# Side-chain substitutions in a minibinder against a bacterial HAD family hydrolase

The site on this bacterial HAD family hydrolase posed a problem of mixed chemistry. An 83-residue minibinder had to accommodate an aromatic and aliphatic patch, loops rich in glycine and proline, and scattered charges of both signs. All structures and outcomes below were computed, and none was measured experimentally.

Target sequence: MVPPPASITFDVDDTLYLERDYARSGFRAAGAWAERALGLGLLAERAWAAFEAGVRGRVFDVALRDCGCTPTPALVQQLVEVYRAHVPDIALLPDAHALLPRLHPRAALACVTDGPLRSQQAKAQALQLARWLSPLVLTAQWGPGFEKPHPRAFALVEEAHGVRAESCVYVADNPAKDFVAPHARGWRTVRLRRAGGLHAARASGADVDHELPDLEGLPGLLGLQLG

Starting binder: MFKGKSKKEAVDFLEEQYEEAKEKFKDKSLDEEVGPEERILYYFLKIKSSELYAKEYKNERLIKGLKLYKEYVLEELEKVLKQ

This is the structural model for those sequences.
């Protein structure tokens, strides 16, 4: 029987909450700005529709055209800035909300997350992650190239928690990049294949030790008795 | 940035772009407003940075794992080239 972990680290997006909820929150913020500044009342709905259709990199261009507004570089840049600076209207998924307080007295808990620094800071604040998770490792703090699959974040967690890699678990969602470094370091790797997750259709690779559809099975998988 | 390039030419181009990519993305990361070609460039930045680390510390398990990630990124490049 594998002993319970001393350290459990979580990704954020599509792990503790759904990344699509952040995107919708941001499009609502950009839409509210566009309504106030330009009288455009449907921008949020059009941006959301484009995002759901798979549009990336041109969401506001598409949404503006769908609203009958010719996109200019300056206008698109303004909407992108509003999106990137917004205060997210997001919440932990119910299973994460229930689980984190119960895990906190049983293991050292941390966060490792990629993404724009400002955005990831805002997510961490909105989800109140610091209440349960320390350190919060936002890989963008080190500049480009240190996001996963780079192992720097995982080495930092081991040092901060004072633990060996073999007693660590990483819980995340993206089978392309998330498990390369922790698996190579000897961590146990747990992939969440959440309904609504952006990467849910992709098959797990050899660096995923376990798959779960959500966090309900995590304590049992890790041999943790939570009261 | 890949107009008219074969897969091999695109890979060769990307291998030459590491230092420029570091500067381009110096204060940035990926989000939904980064387009497909820039995403490929960013993925190659991450591969190169991780490979340099793996070489410096002679980490064979990481080298093996990075090979699989590189295969994924090449699949994504092929999708972009076909657009």
């Amino acid at each position: 029987m594998v002993p319970p972990p001393a350290s459990i680290t979580f990704d954020v997006d599509d792990t503790l909450y759904l990344e699509r909820d952040y995107a919708r929150s941001g499009f609502r913020a950009a839409g509210a700005w566009a309504e106030r500044a330009l009288g455009l009342g449907l921008l949020a709905e059009r941006a959301w529709a484009a995002f759901e259709a798979g549009v990336r990199g041109r969401v506001f261009d598409v949404a503006l055209r769908d609203c009958g507004c010719t996109p200019t570089p300056a206008l698109v840049q303004q909407l992108v800035e509003v999106y990137r600076a917004h205060v997210p209207d997001i919440a932990l998924l119910p299973d994460a909300h229930a689980l984190l307080p119960r895990l906190h007295p049983r293991a050292a808990l941390a966060c490792v997350t990629d993404g724009p620094l400002r955005s990831q800071q805002a997510k961490a604040q909105a989800l109140q992650l610091a209440r349960w998770l320390s350190p919060l490792v936002l890989t963008a703090q080190w500049g480009p190239g240190f996001e996963k699959p780079h192992p720097r974040a995982f080495a930092l967690v081991e040092e901060a928690h004072g633990v060996r890699a073999e007693s660590c678990v990483y819980v995340a969602d993206n089978p392309a990049k998330d498990f390369v470094a922790p698996h190579a370091r000897g961590w146990r790797t747990v992939r969440l294949r959440r309904a609504g997750g952006l990467h849910a259709a992709r098959a797990s690779g050899a660096d995923v030790d376990h798959e779960l559809p959500d966090l309900e099975g995590l304590p049992g998988l890790l041999g943790l008795q939570l009261g | 940035m890949f107009k008219g390039k074969s897969k091999k030419e695109a890979v060769d181009f990307l291998e030459e772009q590491y230092e420029e990519a570091k500067e381009k993305f110096k204060d940035k990361s990926l989000d939904e407003e980064v387009g497909p070609e820039e995403r490929i460039l960013y993925y190659f930045l991450k591969i190169k940075s991780s490979e340099l680390y793996a070489k410096e510390y002679k980490n064979e398990r990481l080298i093996k794992g990075l090979k699989l990630y590189k295969e994924y990124v090449l699949e994504e490049l092929e999708k972009v080239l076909k657009q």

Each step mutated the current lead, initially the starting binder, and was compared with it. Residues belong to the binder unless identified as the target's.

## 1. p.Lys46Leu

This mutation was predicted to tighten binding and gave the new lead. In helix 2, Lys46 had formed a salt bridge with target Glu147 and a hydrogen bond to the backbone of target Lys148, while lying near the like-charged target Lys177. Leucine instead packed against target Gly145, Glu147 and Pro149, and Ser50 gained packing on target His150. A close fit against this loop apparently outweighed the lost polar bonds.

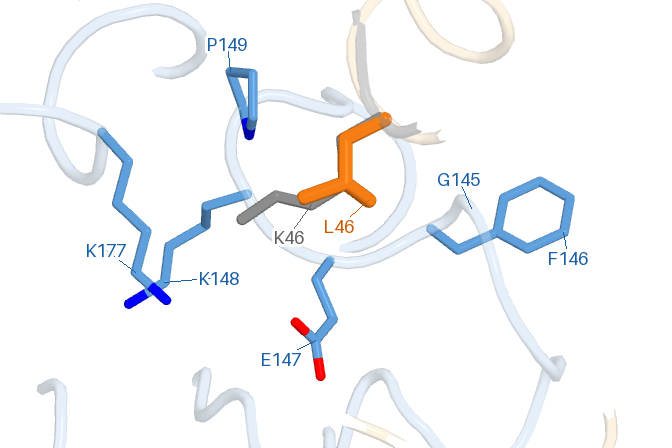
Close-up of p.Lys46Leu beside target Gly145, Glu147, Lys148, Pro149 and Lys177, with the old side chain gray, the new one orange and target residues blue. The close-ups each come from a single predicted structure, whose polar contacts are dashed; the discussion ignores those that don't recur across predictions.

## 2. p.Pro36Leu

In the model, p.Pro36Leu appeared to compromise binding and was discarded. Pro36, in helix 2, had only grazed target Arg56, and leucine made no persistent contact. So small a contact change did not readily explain the result.

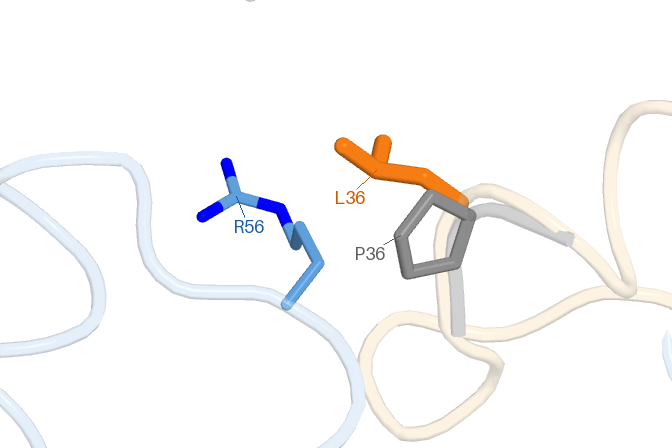
Close-up of p.Pro36Leu with target Arg56.

## 3. p.Glu33Phe + p.Arg39Lys

This variant was computed to bind more tightly and became the current lead. Loop residue Glu33 had rested on target Val59, Phe60 and Val80, whereas phenylalanine packed against target Phe27, Phe60, Val80 and Tyr83. In helix 2, Lys39 lost arginine's marginal contact with target Arg56. Replacing a carboxylate with an aromatic ring in a hydrophobic patch was the likelier source of the gain, although neither mutation was tested alone.

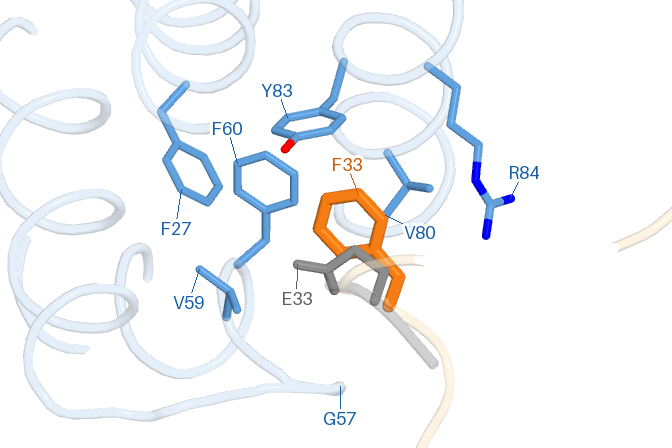
Close-up of p.Glu33Phe among target Phe27, Val59, Phe60, Val80 and Tyr83.

## 4. p.Lys5Met + p.Ser29Pro

The pair was neutral for predicted binding and was not retained. Loop position 5 had no lasting target contact with either side chain. Ser29, also in a loop, had packed on target Gly115 and Pro116 and hydrogen-bonded to target Glu147. Proline, lacking the hydroxyl, packed on target Arg84 and Pro116, perhaps an even exchange.

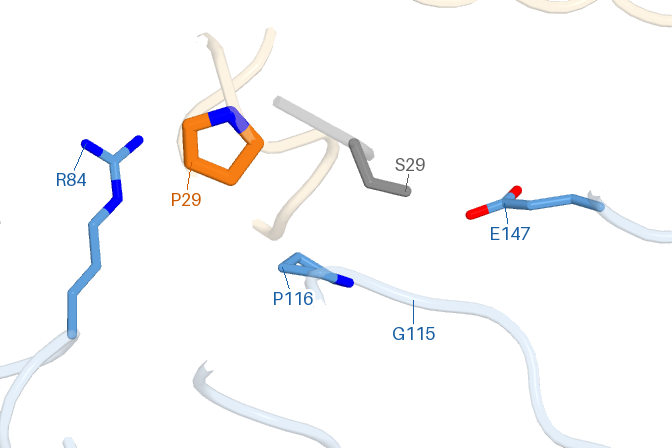
Close-up of p.Ser29Pro with target Arg84, Gly115, Pro116 and Glu147.

## 5. p.Leu45Ile

The binder carrying p.Leu45Ile underperformed the current lead in modelled binding and was set aside. Both isomers packed on target Pro144 from helix 2, but Ser50 lost its packing against target His150. Branching closer to the backbone may have altered how the helix sat.

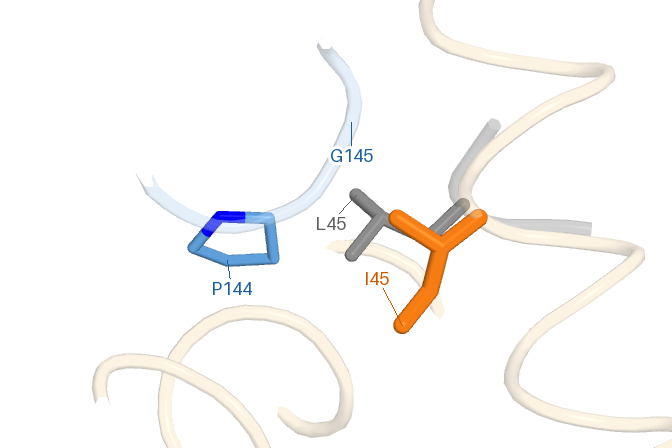
Close-up of p.Leu45Ile with target Pro144 and Gly145.

## 6. p.Glu32Trp + p.Leu46Arg

Here predicted binding held steady, and the lead was unchanged. Loop residue Glu32 had packed on target Phe51 and Tyr83, close to the like-charged target Glu19. Tryptophan extended the packing to target Glu19, Arg56 and Leu198 and preserved the hydrogen bonds to target Gly57 and Tyr83. Arg46 kept leucine's contact with target Pro149 and restored the salt bridge to target Glu147, but left target Gly145 and returned positive charge near target Lys177. Gains and losses may have cancelled.

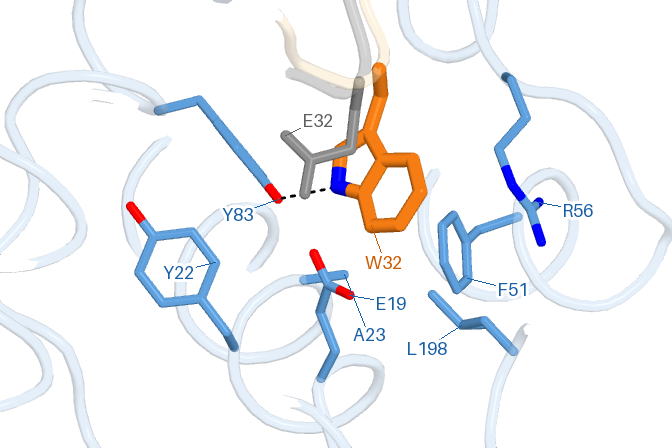
Close-up of p.Glu32Trp with target Glu19, Phe51, Arg56, Tyr83 and Leu198.

## 7. p.Phe25Asp + p.Ser50His

Binding was predicted to be far looser, and the pair was dropped. Position 25, in helix 1, only brushed target Pro144 before and after. His50, in helix 2, still packed on target His150 but lacked serine's hydrogen bond to its backbone. Hydrogen bonds from Ser49 to the target Gly145 backbone and from Ser29 to target Glu147 also disappeared. The larger ring may have displaced the helix, or losing Phe25 may have disturbed the binder's own packing.

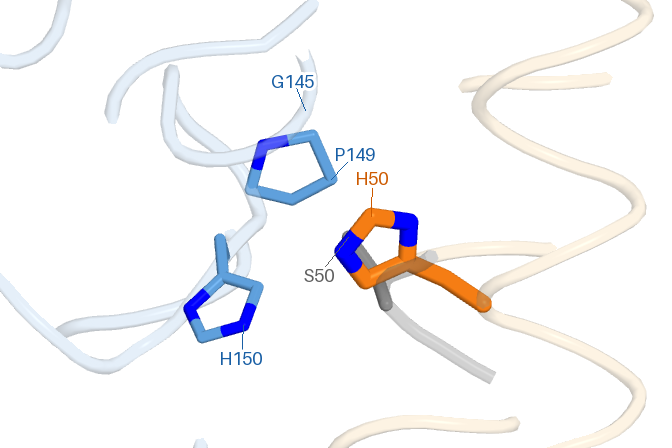
Close-up of p.Ser50His with target Gly145, Pro149 and His150.

## 8. p.Ser29Pro

Alone, p.Ser29Pro appeared neutral in the calculation and was not adopted. Proline again traded contacts with target Gly115 and Glu147 for target Arg84, while Asp31 lost its packing on target Pro116. Together with step 4, this suggested that the serine hydrogen bond was replaceable.

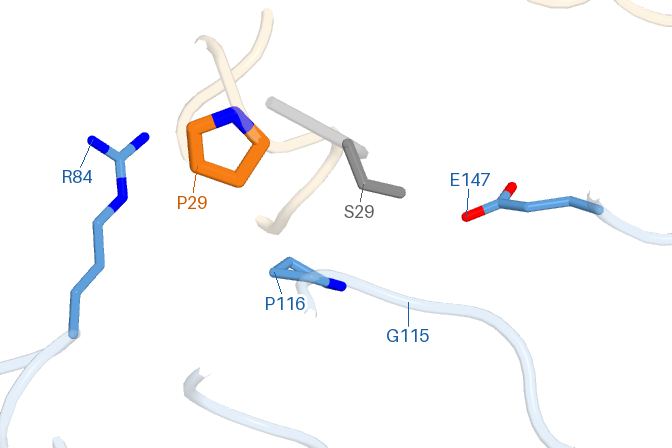
Close-up of p.Ser29Pro beside target Arg84, Gly115, Pro116 and Glu147.

## 9. p.Lys26Tyr + p.Tyr53Leu

This variant was expected to bind much less tightly and was discarded. Loop residue Lys26 had scarcely reached target Pro144, whereas tyrosine packed on target Gly143 and Pro144. In helix 2, Leu53 retained tyrosine's partners, target His150 and Pro151, while Ser29 and Asp31 lost contacts. An aromatic face may have suited those target rings better than leucine did, but the mutations were not separated.

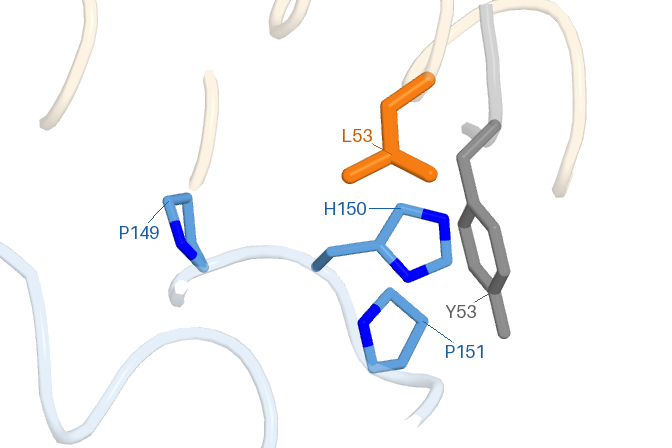
Close-up of p.Tyr53Leu with target Pro149, His150 and Pro151, the old binder being superimposed on the new pose.

## 10. p.Leu46Met + p.Gly65Ser

The combination was strongly unfavorable for predicted binding and was not kept. Methionine retained packing on target Gly145 and Glu147 but lost target Pro149, which both leucine and arginine had reached. Ser50 no longer packed on target His150. In helix 3, Ser65 rested against target Val180, which glycine had only skimmed. Either poorer packing at position 46 or added bulk at position 65 could have been responsible.

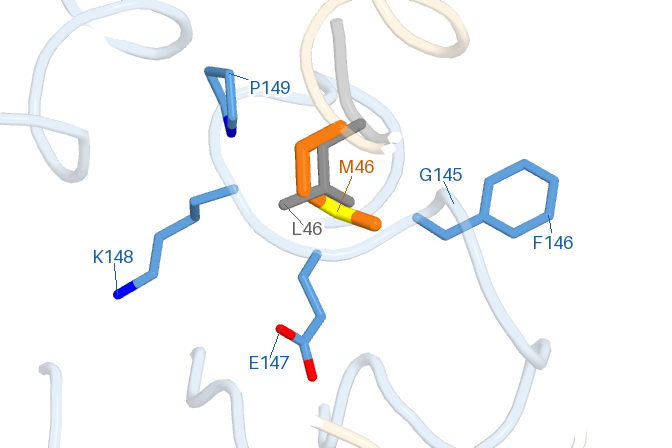
Close-up of p.Leu46Met with target Gly145, Glu147 and Pro149.

## 11. p.Ser49Tyr

The p.Ser49Tyr binder fell short of the current lead in computed affinity and was set aside. Ser49, in helix 2, had packed on target Gly145 and hydrogen-bonded to its backbone. Tyrosine added packing on target Pro144 but forfeited that bond. Leu46 also lost contact with target Gly145, and Ser50's packing moved from target His150 to Pro149. A small hydroxyl side chain seemed better suited to this close approach.

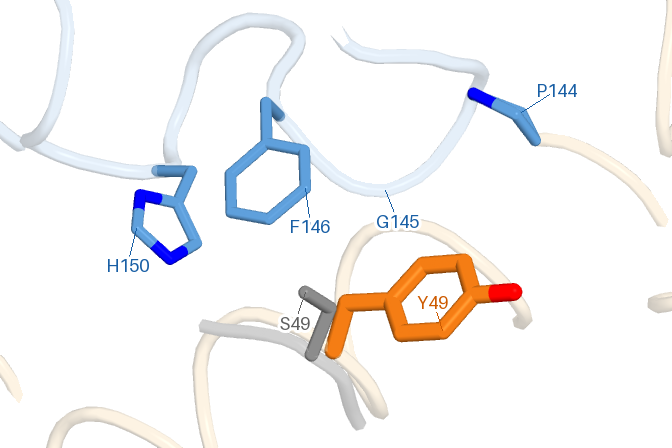
Close-up of p.Ser49Tyr with target Pro144, Gly145, Phe146 and His150.

## 12. p.Arg61Ala + p.Tyr69His

Here modelled binding fell sharply, and neither helix 3 mutation was retained. Ala61 still packed on target Ala184 but lost arginine's hydrogen bond to the target His183 backbone. His69 kept tyrosine's packing on target Pro149 and Lys177, while packing on target Ala176 gave way to a backbone hydrogen bond. Ser50 again lost packing on target His150. Either smaller side chain may have loosened the hold of helix 3.

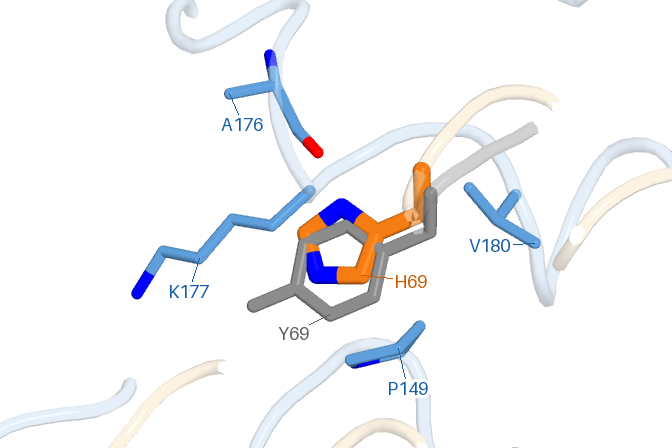
Close-up of p.Tyr69His with target Pro149, Ala176, Lys177 and Val180.

## 13. p.Glu32Gln + p.Asn59Asp

This pair was predicted to bind more tightly and became the current lead. Gln32 removed the negative charge near target Glu19 while keeping the packing on target Phe51, the backbone hydrogen bond with target Gly57 and the hydrogen bond to target Tyr83. It no longer packed on target Tyr83, nor Phe33 on target Phe27. Loop residue Asp59 lost asparagine's faint contact with target Ala184. Relief of repulsion was a plausible cause, but it was not isolated, and uncharged Trp32 had brought no net gain alongside Arg46.

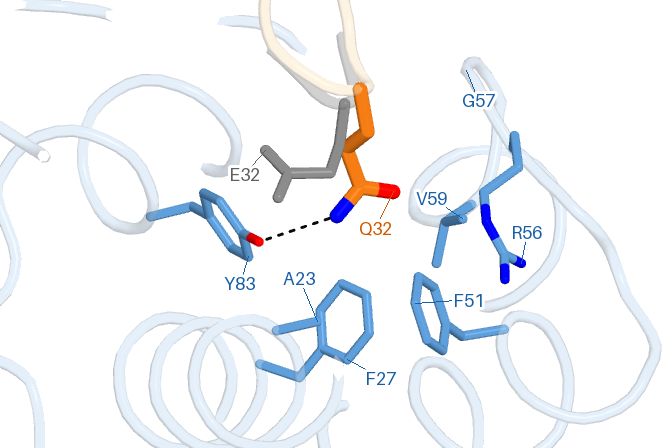
Close-up of p.Glu32Gln with target Phe51, Gly57 and Tyr83.

## 14. p.Phe25Pro + p.Leu66Ile

These mutations appeared to compromise predicted binding severely and were dropped. In helix 3, Leu66 had packed on target Pro149, whereas isoleucine merely grazed target Val180. Position 25 remained marginal to target Pro144, though proline could have distorted helix 1. Gln32 also lost its hydrogen bond to target Tyr83, and Ser50 its packing on target His150. Either mutation could have unsettled the interface.

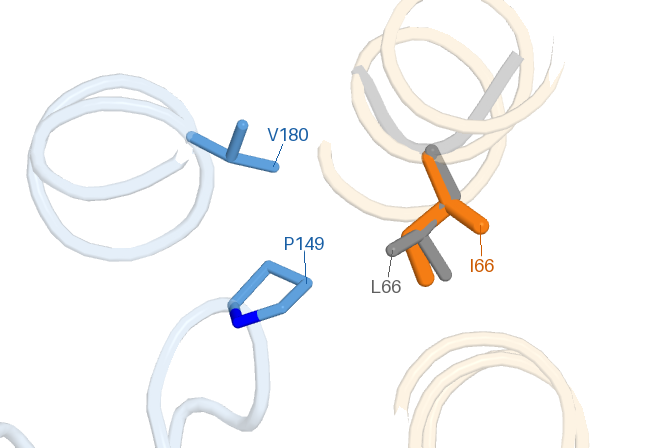
Close-up of p.Leu66Ile with target Pro149 and Val180.

## 15. p.Lys22Ile + p.Tyr69Arg

This variant was computed to bind far less tightly and was discarded. Position 22, in helix 1, stayed at the fringe of target Pro144. Arg69 hydrogen-bonded to the target Ala176 backbone and packed on target Val180, but gave up tyrosine's packing on target Pro149, Ala176 and Lys177. Ser50's packing on target His150 was also lost. As in step 12, a backbone bond seemed a poor substitute for the tyrosine ring, although a second mutation was again present.

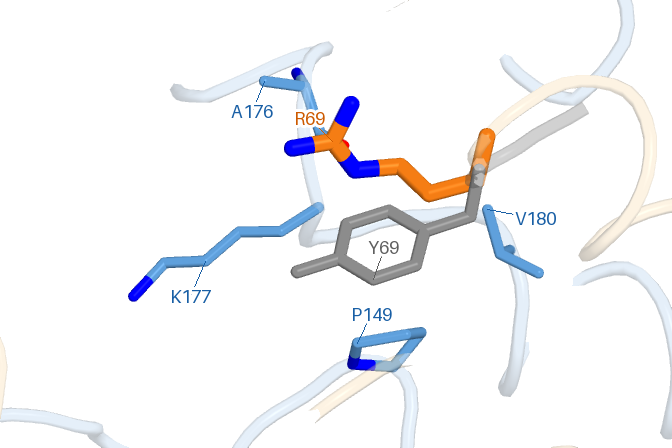
Close-up of p.Tyr69Arg with target Pro149, Ala176, Lys177 and Val180.

## Final design and site preferences

The best design came from step 13 and carried p.Glu32Gln + p.Glu33Phe + p.Arg39Lys + p.Lys46Leu + p.Asn59Asp. Its predicted binding was far stronger than that of the starting binder, and its interface was modelled with confidence.

Final binder: MFKGKSKKEAVDFLEEQYEEAKEKFKDKSLDQFVGPEEKILYYFLLIKSSELYAKEYKDERLIKGLKLYKEYVLEELEKVLKQ

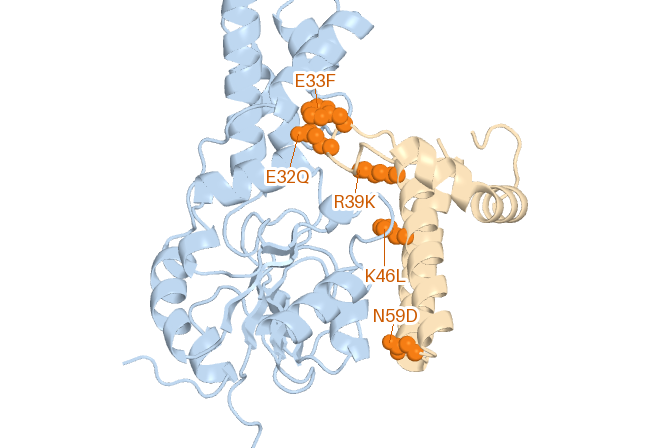
The final complex, with the target pale blue, the binder pale orange and side chains differing from the start as orange spheres.

The predictions favored leucine at position 46, against target Gly145, Glu147 and Pro149, and leucine over isoleucine at position 45. Small hydroxyl side chains at positions 49 and 50 bonded to the target loop's backbone. On evidence from paired mutations, the site also preferred an aromatic ring at position 33 in the hydrophobic patch, a neutral amide at position 32, and retention of Tyr53, Arg61, Leu66 and Tyr69. Position 29 accepted serine or proline.

The predictions argued against bulk at position 49 and replacing Pro36 with leucine. More tentatively, they disfavored bulk at position 50, polar or proline substitutions for Phe25, negative charge near target Glu19, and any loss of packing around target Pro149 and His150.